# Editing a nanobody against a MoaD/ThiS family protein

The target is a MoaD/ThiS family protein from Anaerolineae.

Target sequence: MNVNIEFTGVSRVLTGQPGCSLTLNPGDTIREVIIALGKQYPALIGDIITKDGKNLVATNVFSLNGKKILHESDLQFQPADGDKLILLSLLAGG

Starting nanobody, numbered sequentially rather than by an antibody scheme: QVQLQESGGGLVQAGGSLRLSCAASGSVFSINIMGWYRQAPGKQRELLASIFIEGDSFYADSVKDRFTISRDNAKNTVYLQINSLKPEDTAVYYCNSMDLGGSSPLLVYWGQGTQVTVSS

Backbone model:
């Protein structure tokens, strides 16, 4: 299962990339997305991803396919193959 | 090609209230997250509240008991009700929009700001 990540603002600067593709197991959730991003891009830890690598800092959210915002309570949400997640900072305004 | 215009600012005595409005015009069907921010002289711009197109909201801890964000999608307008105002709330208040309608990169728009001045 492939999930496409778009980085914006601070996350684009910290990763040095406009986005990436993650390969996940079927049934993996947003938590596994966050864990995978923190492992691939350690620079995200602290400002974007919490120090334990398992959550977004509260002012950061994912947009799902430009249609839905995934809040901290949605960590159990299971993305589908080909989903696009846009990583946003509310604190920065984008 | 979105234009944002804030209104509703002004001079108010401490303890008073204001309702700020942010009207969006242009290609507004792709606006997904709107927010209110403020900037006092000599300080960095700070997040106050955000509202998502489905109606869910986020509030900064410093204002969550006094400020309320809402939106009218038919009018492409976002509101900020600001209550129990204090002199430290004096700032220029800005709205912004993060357009997430499937476009890449993310499109971000800012209004020009409306002044709120709270007298003691």
């Amino acid at each position: 299962m492939n999930v496409n990540i778009e980085f914006t603002g601070v996350s684009r600067v910290l990763t040095g990339q406009p986005g990436c593709s993650l390969t996940l197991n079927p049934g993996d959730t947003i938590r596994e997305v966050i864990i995978a991003l923190g492992k691939q891009y350690p620079a995200l830890i602290g400002d974007i991803i919490t120090k334990d690598g398992k959550n977004l800092v509260a002012t950061n959210v994912f947009s799902l396919n430009g249609k839905k915002i995934l809040h901290e309570s949605d960590l159990q949400f299971q993305p589908a193959d080909g989903d696009k997640l846009i990583l946003l900072s509310l604190l920065a305004g984008g | 090609q979105v234009q944002l215009q804030e209104s509703g600012g002004g001079l108010v005595q401490a303890g008073g209230s204001l309702r700020l409005s942010c009207a969006a015009s242009g290609s507004v069907f792709s606006i997904n997250i709107m927010g209110w921010y403020r900037q006092a002289p000599g300080k960095q711009r700070e997040l106050l509240a955000s509202i998502f197109i489905e109606g869910d909201s986020f509030y900064a801890d410093s204002v969550k008991d006094r400020f309320t964000i809402s939106r009218d999608n038919a009018k492409n307008t976002v509101y900020l009700q600001i209550n129990s105002l204090k002199p430290e709330d004096t700032a220029v208040y800005y709205c912004n929009s993060m357009d997430l309608g499937g476009s890449s990169p993310l499109l971000v728009y800012w209004g020009q700001g409306t002044q709120v001045t709270v007298s003691s």

Every structure and binding effect here is computed, and none is measured.

1. Edit: E54→D/F58→Y/G102→E | predicted binding: weakened relative to the starting design, which remains the template. In CDR2, D54 gains a hydrogen bond to target H71, and Y58 adds target A58 to its packing against T59 and L90. Elsewhere, binder Y37 stops packing against target G93, and binder N96 loses its hydrogen bond to that residue's backbone. These losses at the target's C-terminal tail may outweigh the gains.

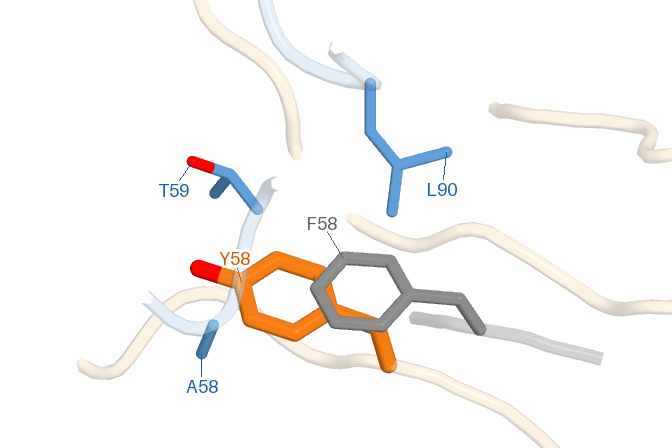
F58→Y beside target A58, T59 and L90, with the old side chain gray, the new one orange and target residues blue. The close-ups each come from a single predicted structure, whose polar contacts are dashed; the text counts only contacts that most of the models share.

2. With I33→F/S50→L/F52→M in place, the binder is predicted to underperform the template by a wide margin. The original side chains together cover target I69, H71 and L90, whereas the variant cannot be placed reliably. Enlarging two residues while removing a neighboring ring probably spoils the fit to this largely hydrophobic patch.

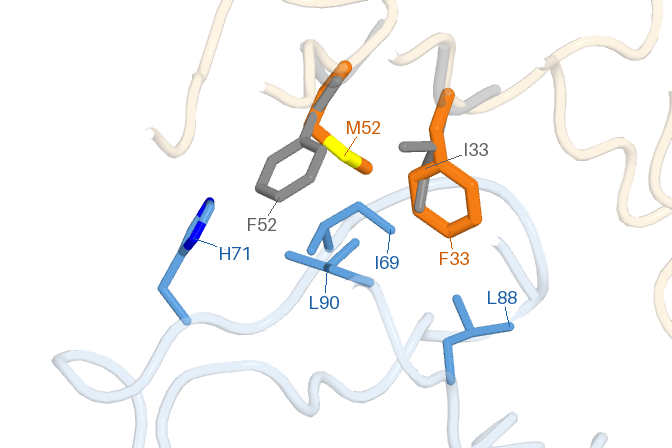
F52→M and I33→F, laid onto the template's pose, with target I69, H71, L88 and L90.

3. Here E54→D/D56→Y/G102→E is examined. Modelled binding is enhanced, and the variant becomes the template. D54 takes over hydrogen bonding to target H71 from binder D56, while the new Y56 lays its ring against the histidine. Binder F52 also reaches target V61, and binder E102 has no lasting partner. Giving the histidine both a polar and an aromatic neighbor plausibly explains the gain.

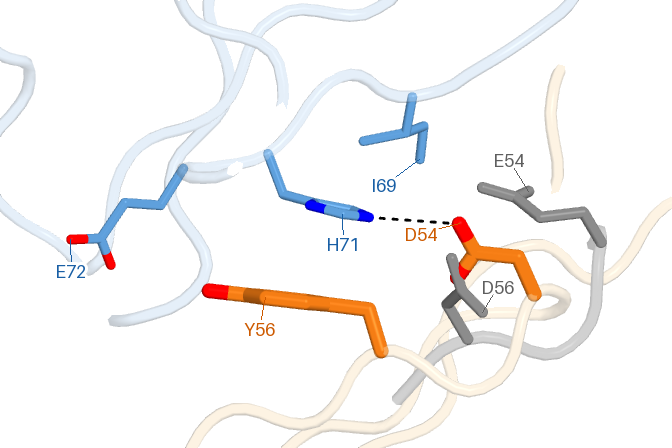
D56→Y and E54→D with target I69, H71 and E72.

4. What F29→Y/G101→S/P105→D produces is weaker predicted binding. None of these positions holds the target steadily before or after, yet the binder shifts. Its I31 picks up target G66 and K67, but its I33 leaves target I69, and its Y37 and N96 lose contacts with target G93. The cost appears indirect, perhaps arising from a change in CDR3 shape.

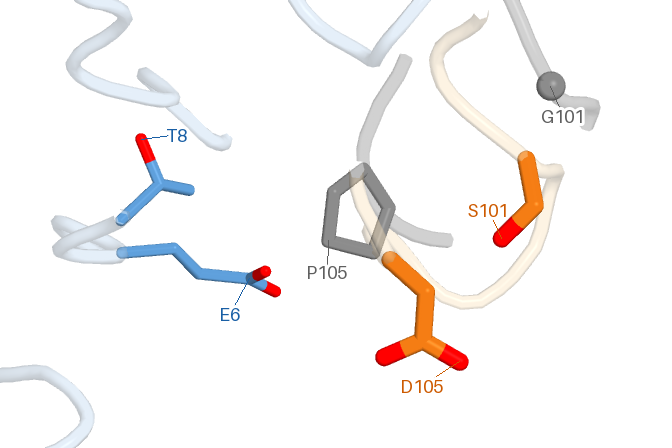
P105→D and G101→S with target E6 and T8.

5. Once M98→S/V108→L is in the sequence, affinity is expected to be far lower. In the template, M98 of CDR3 lies against target L90, G93 and G94, while binder V108 only grazes the two glycines. No dependable complex emerges for the variant. Serine is probably too short and polar to cover the tail as methionine does, though the larger leucine may contribute.

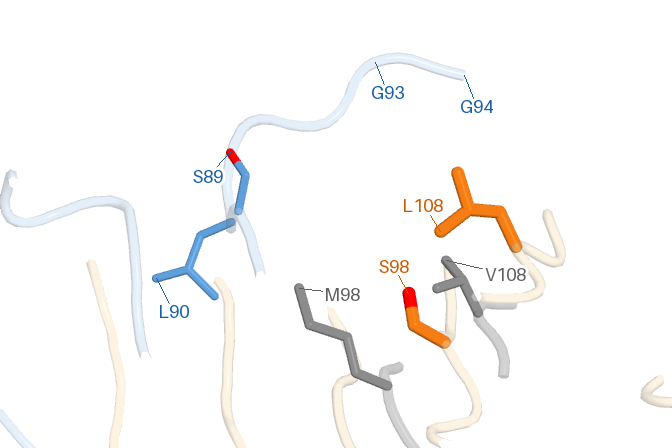
M98→S and V108→L with target S89, L90, G93 and G94.

6. Edit: S50→D/L100→V/S104→G | predicted binding: greatly weakened relative to the template. Beforehand, binder S50 touches target L90 and binder L100 touches target G66 and K67; afterward, the binding arrangement is uncertain. A carboxylate beside a leucine is a likely penalty, but the shorter valine and more flexible glycine cannot be excluded.

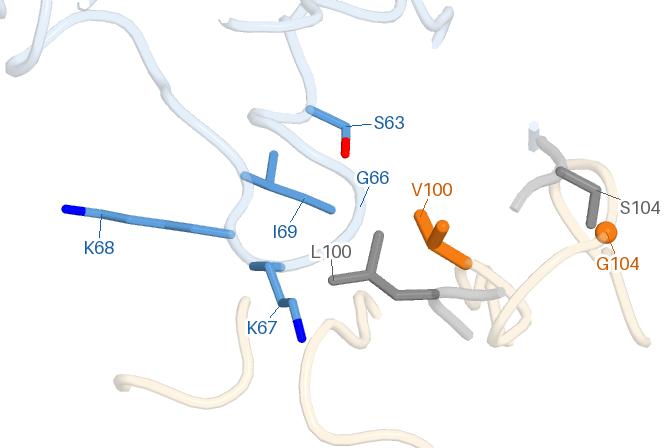
L100→V and S104→G, laid onto the template's pose, with target S63 and G66 through I69.

7. With F58→Y in place, the binder is predicted to outperform the template, and the edit is kept. The ring stays against target A58 and T59 but eases off L90, while binder L100 gains target K68. Tyrosine's hydroxyl may suit this partly polar edge. The new template differs from the step 1 variant only by D56→Y, which supports a benefit from Y56 in this background.

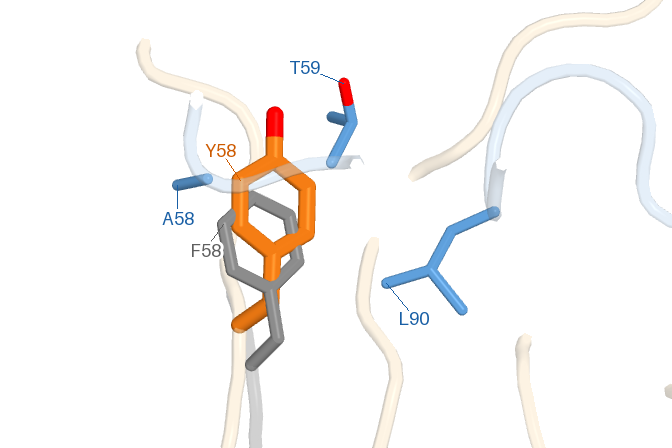
F58→Y with target A58, T59 and L90.

8. Here F52→I/Y58→L is examined. Computed binding is sharply diminished. Binder F52 spans target V61, I69, H71 and L90, of which isoleucine retains only I69, and binder L58 keeps target A58 but not T59. The pose moves, taking framework L47 off target L90. Branched aliphatic side chains seem unable to replace the broad faces of this pair of rings.

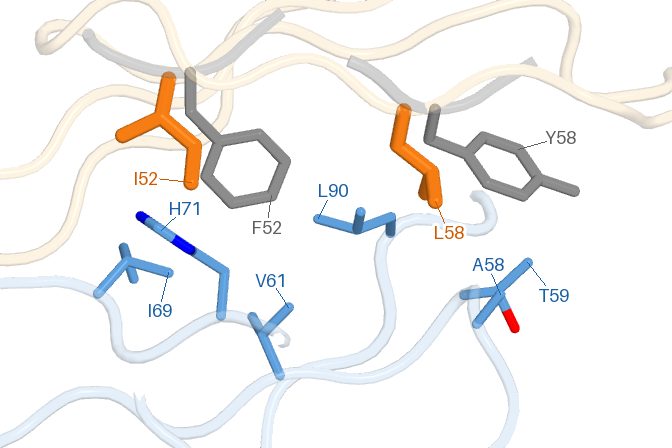
F52→I and Y58→L with target A58, T59, V61, I69, H71 and L90.

9. What L100→Q produces is much weaker modelled binding. This CDR3 leucine rests along target G66, K67, K68 and I69, whereas glutamine keeps only G66. Binder M98 also loses target G93. Although lysines end in charges, their stems are hydrocarbon, so this stretch probably suits a nonpolar partner better than an amide.

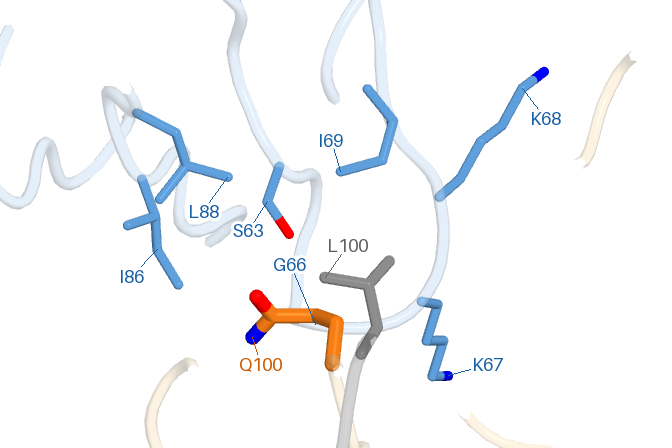
L100→Q with target S63, G66 through I69, I86 and L88.

10. Once I33→M/D54→L is in the sequence, predicted affinity is far lower, and no credible pose remains. In the template, I33 contacts target I69 and L90, and binder D54 hydrogen bonds to target H71. Leucine removes a possible repulsion from nearby target D74 but cannot make that bond. Either this loss or methionine's different shape could be responsible.

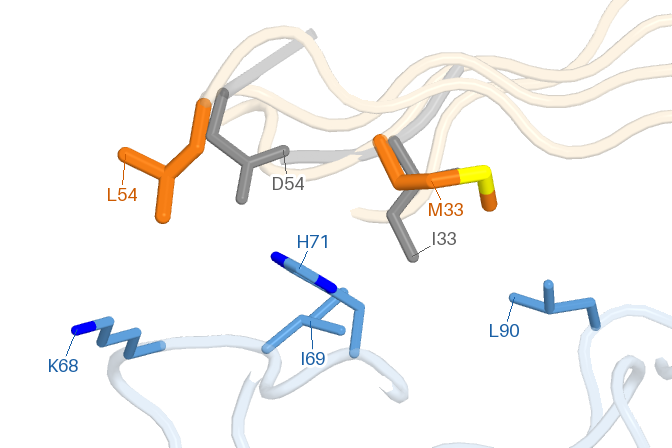
I33→M and D54→L with target K68, I69, H71 and L90.

11. Edit: Y58→S/P105→L | predicted binding: greatly weakened relative to the template. The variant has no reliable placement. Serine lacks the ring that covers target A58 and T59, a likely cost in keeping with step 8. Binder P105 only brushes target E6, I86 and L88, but replacing it may also loosen CDR3.

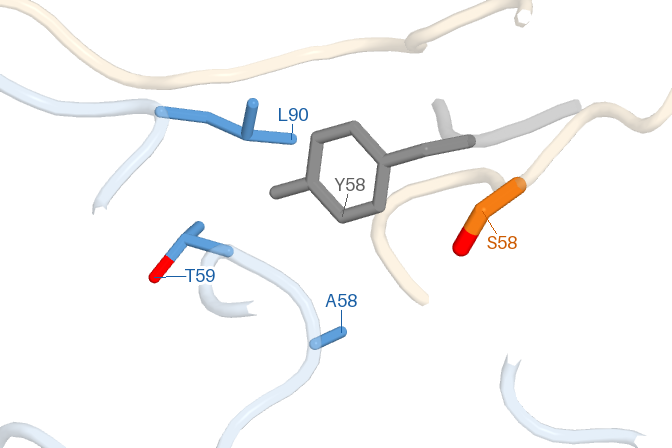
Y58→S with target A58, T59 and L90.

12. With N32→S/V108→T in place, the binder roughly matches the template in predicted binding, and the edits are not kept. Packing of binder position 32 against target I69, and of position 108 against target G93, fades to a light touch, while binder Y56 gains target S73. Neither weakened contact appears essential.

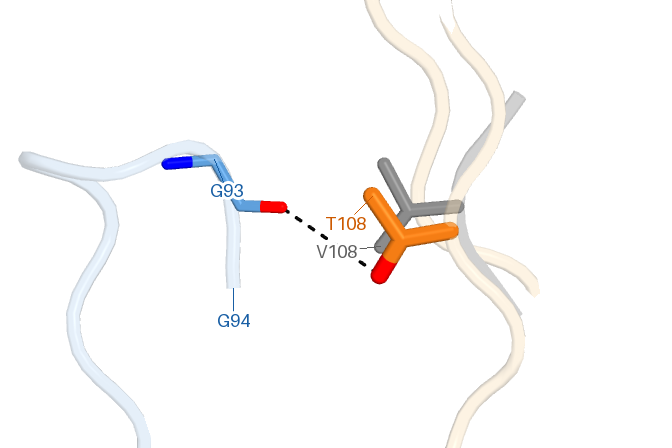
V108→T with target G93 and G94.

13. Here I33→V/Y56→D/M98→R is examined. Modelled binding is severely diminished, leaving no trustworthy complex. The edits trim a side chain touching target I69 and L90, remove the tyrosine that engages target H71 and E72, and put a charge where methionine meets target L90 and G93. Each could plausibly hurt, and their effects cannot be separated.

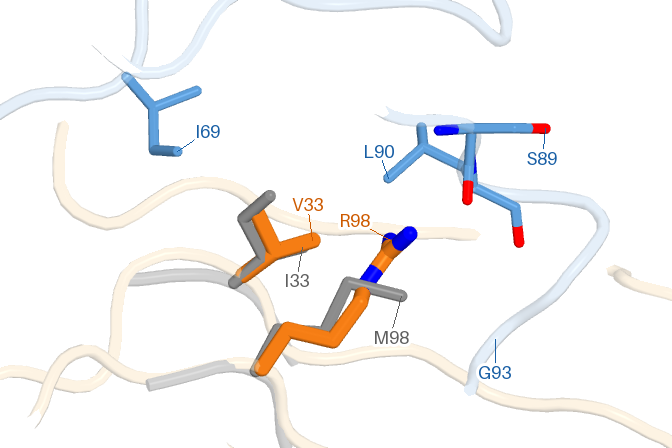
M98→R and I33→V, laid onto the template's pose, with target I69, S89, L90 and G93.

14. What P105→E produces is weaker computed binding. Proline scarcely meets the target and glutamate finds no steady partner, yet the pose shifts. Binder N32, M98 and L100 lose target I69, G93 and G66, respectively, while binder I31 gains target G66 through K68. Proline restricts the backbone, so its value may lie in holding CDR3 in shape.

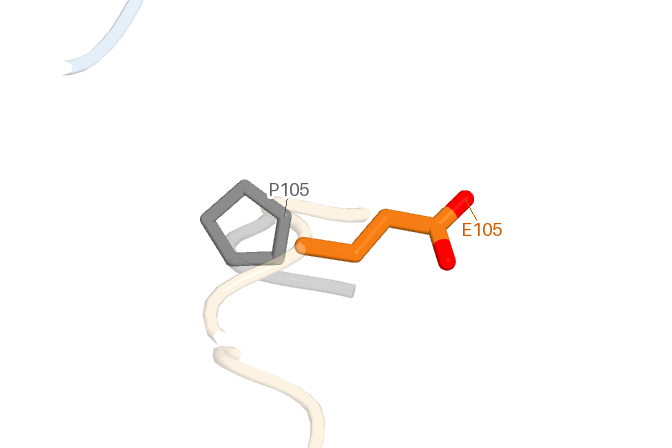
P105→E, with the old binder laid onto the new pose and no target residue near enough to draw.

15. Once Y56→R/P105→L is in the sequence, affinity is expected to be much lower. Arginine still lies against target H71 but lacks tyrosine's hydrogen bond to target E72. The binder moves, bringing its S104 to target E6 and I86 while shedding the contacts lost in step 14. That repetition suggests that removing the proline is part of the cost.

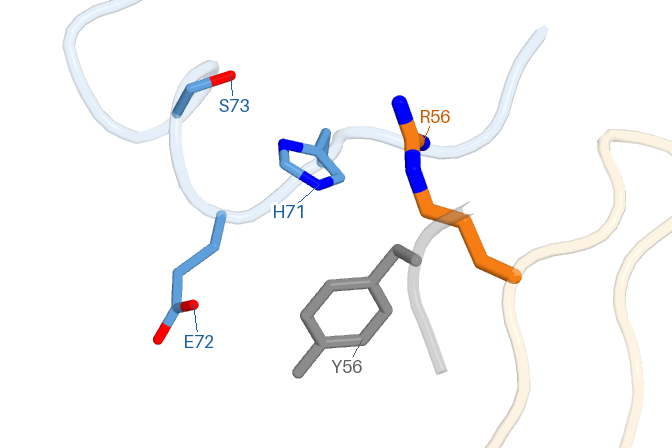
Y56→R with target H71, E72 and S73.

16. Edit: N32→F/S50→A | predicted binding: improved, making this the template. In CDR1, N32 touches only target I69, whereas phenylalanine spreads across target S63 and G66 through I69. Binder A50 packs against target L90, which serine only grazes, and binder L100 trades target K67 and K68 for I86. Broader nonpolar coverage probably outweighs the loss of binder Y56's bond to target E72.

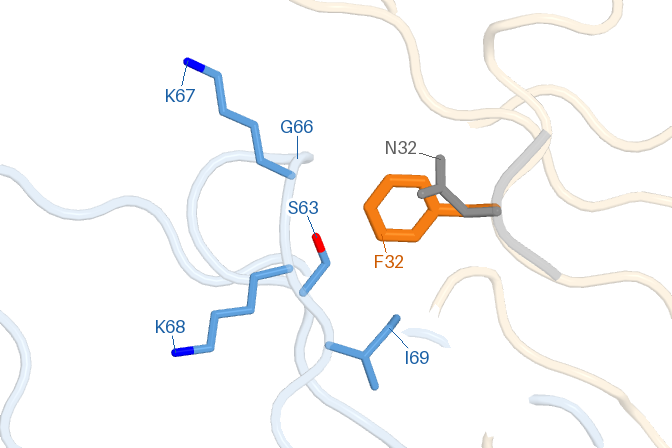
N32→F, with the old binder laid onto the new pose, beside target S63 and G66 through I69.

17. With F52→W in place, the binder is predicted to fall far short of the template. Tryptophan touches the same target residues as phenylalanine: V61, I69, H71 and L90. However, binder Y37, N96 and M98 all lose contacts with target G93. The larger ring may prop the surfaces apart enough to unseat the tail.

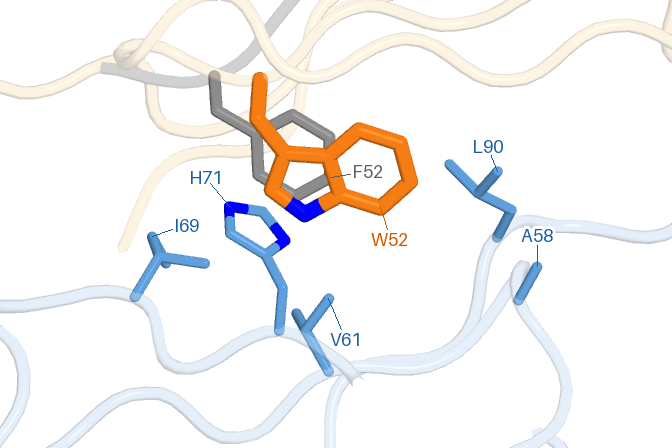
F52→W with target A58, V61, I69, H71 and L90.

18. Here F32→Y/P105→H is examined. Computed binding is diminished. Binder Y32 forms hydrogen bonds to target S63 and the K68 backbone but gives up packing against G66 through K68, and binder H105 makes no lasting contact. The new bonds may not repay the cost of burying a hydroxyl, or losing the proline may again be the problem.

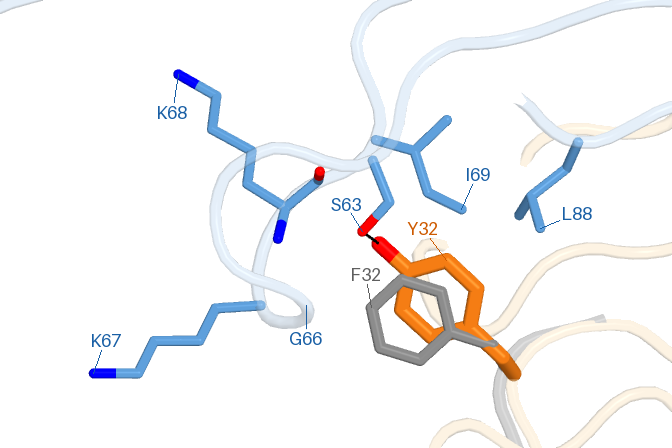
F32→Y with target S63, G66 through I69, and L88.

19. What F32→N/I53→S produces is tighter predicted binding, and both edits are kept. Neither new residue holds the target steadily. Binder I31 takes over target G66 through K68 from the phenylalanine, while binder A50 and M98 lose target L90. The contacts do not explain the gain well, since similar I31 packing accompanies poorer outcomes in steps 4, 8 and 14.

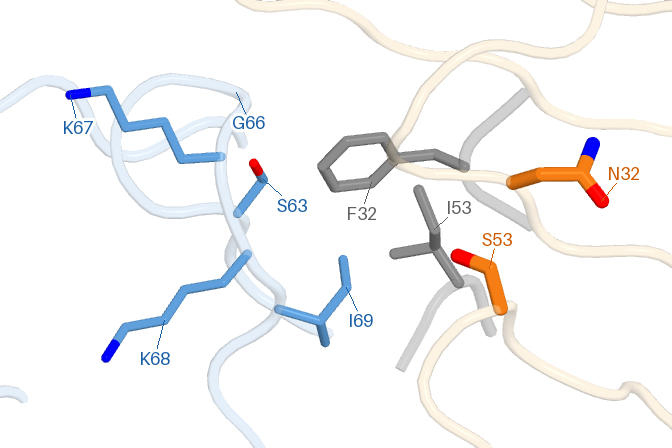
F32→N and I53→S with target S63 and G66 through I69.

The step 19 design is the best overall, with a confidently modelled interface and far better predicted binding than the start. It carries S50→A/I53→S/E54→D/D56→Y/F58→Y/G102→E.

Final sequence: QVQLQESGGGLVQAGGSLRLSCAASGSVFSINIMGWYRQAPGKQRELLAAIFSDGYSYYADSVKDRFTISRDNAKNTVYLQINSLKPEDTAVYYCNSMDLGESSPLLVYWGQGTQVTVSS

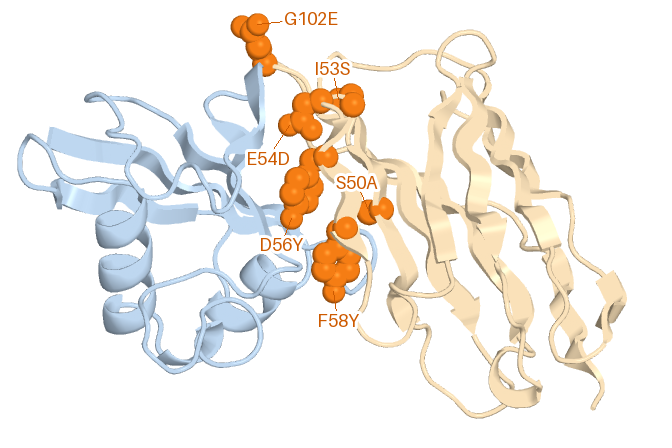
The final complex, with the target pale blue, the binder pale orange and side chains that differ from the start as orange spheres.

The predictions favor a binder that holds the target's tail, L90 through G94. Binder Y37 and N96 supply hydrogen bonds to its backbone, while binder L47, M98 and W110 supply nonpolar packing. Lost contact with target G93 recurs in variants predicted to bind more weakly.

Beside the tail, they favor hydrophobic side chains of matched size: binder I33 against target L90, F52 across target V61, I69, H71 and L90, and binder I31 and L100 around target G66. In CDR2, the preferred arrangement puts a short hydrogen-bonding D54 and an aromatic Y56 at target H71, with binder Y58 over target A58 and T59. Small residues at binder positions 50 and 53 belong to the best combination, though neither is tested alone.

The predictions argue most directly against tryptophan at binder position 52, glutamine at 100 and glutamate at 105. Every variant lacking P105 fares worse, although that proline hardly touches the target. Combined edits also suggest avoiding bulk or charge at 50, polar or charged residues at 98, replacement of I33, and loss of the rings at 52 and 58.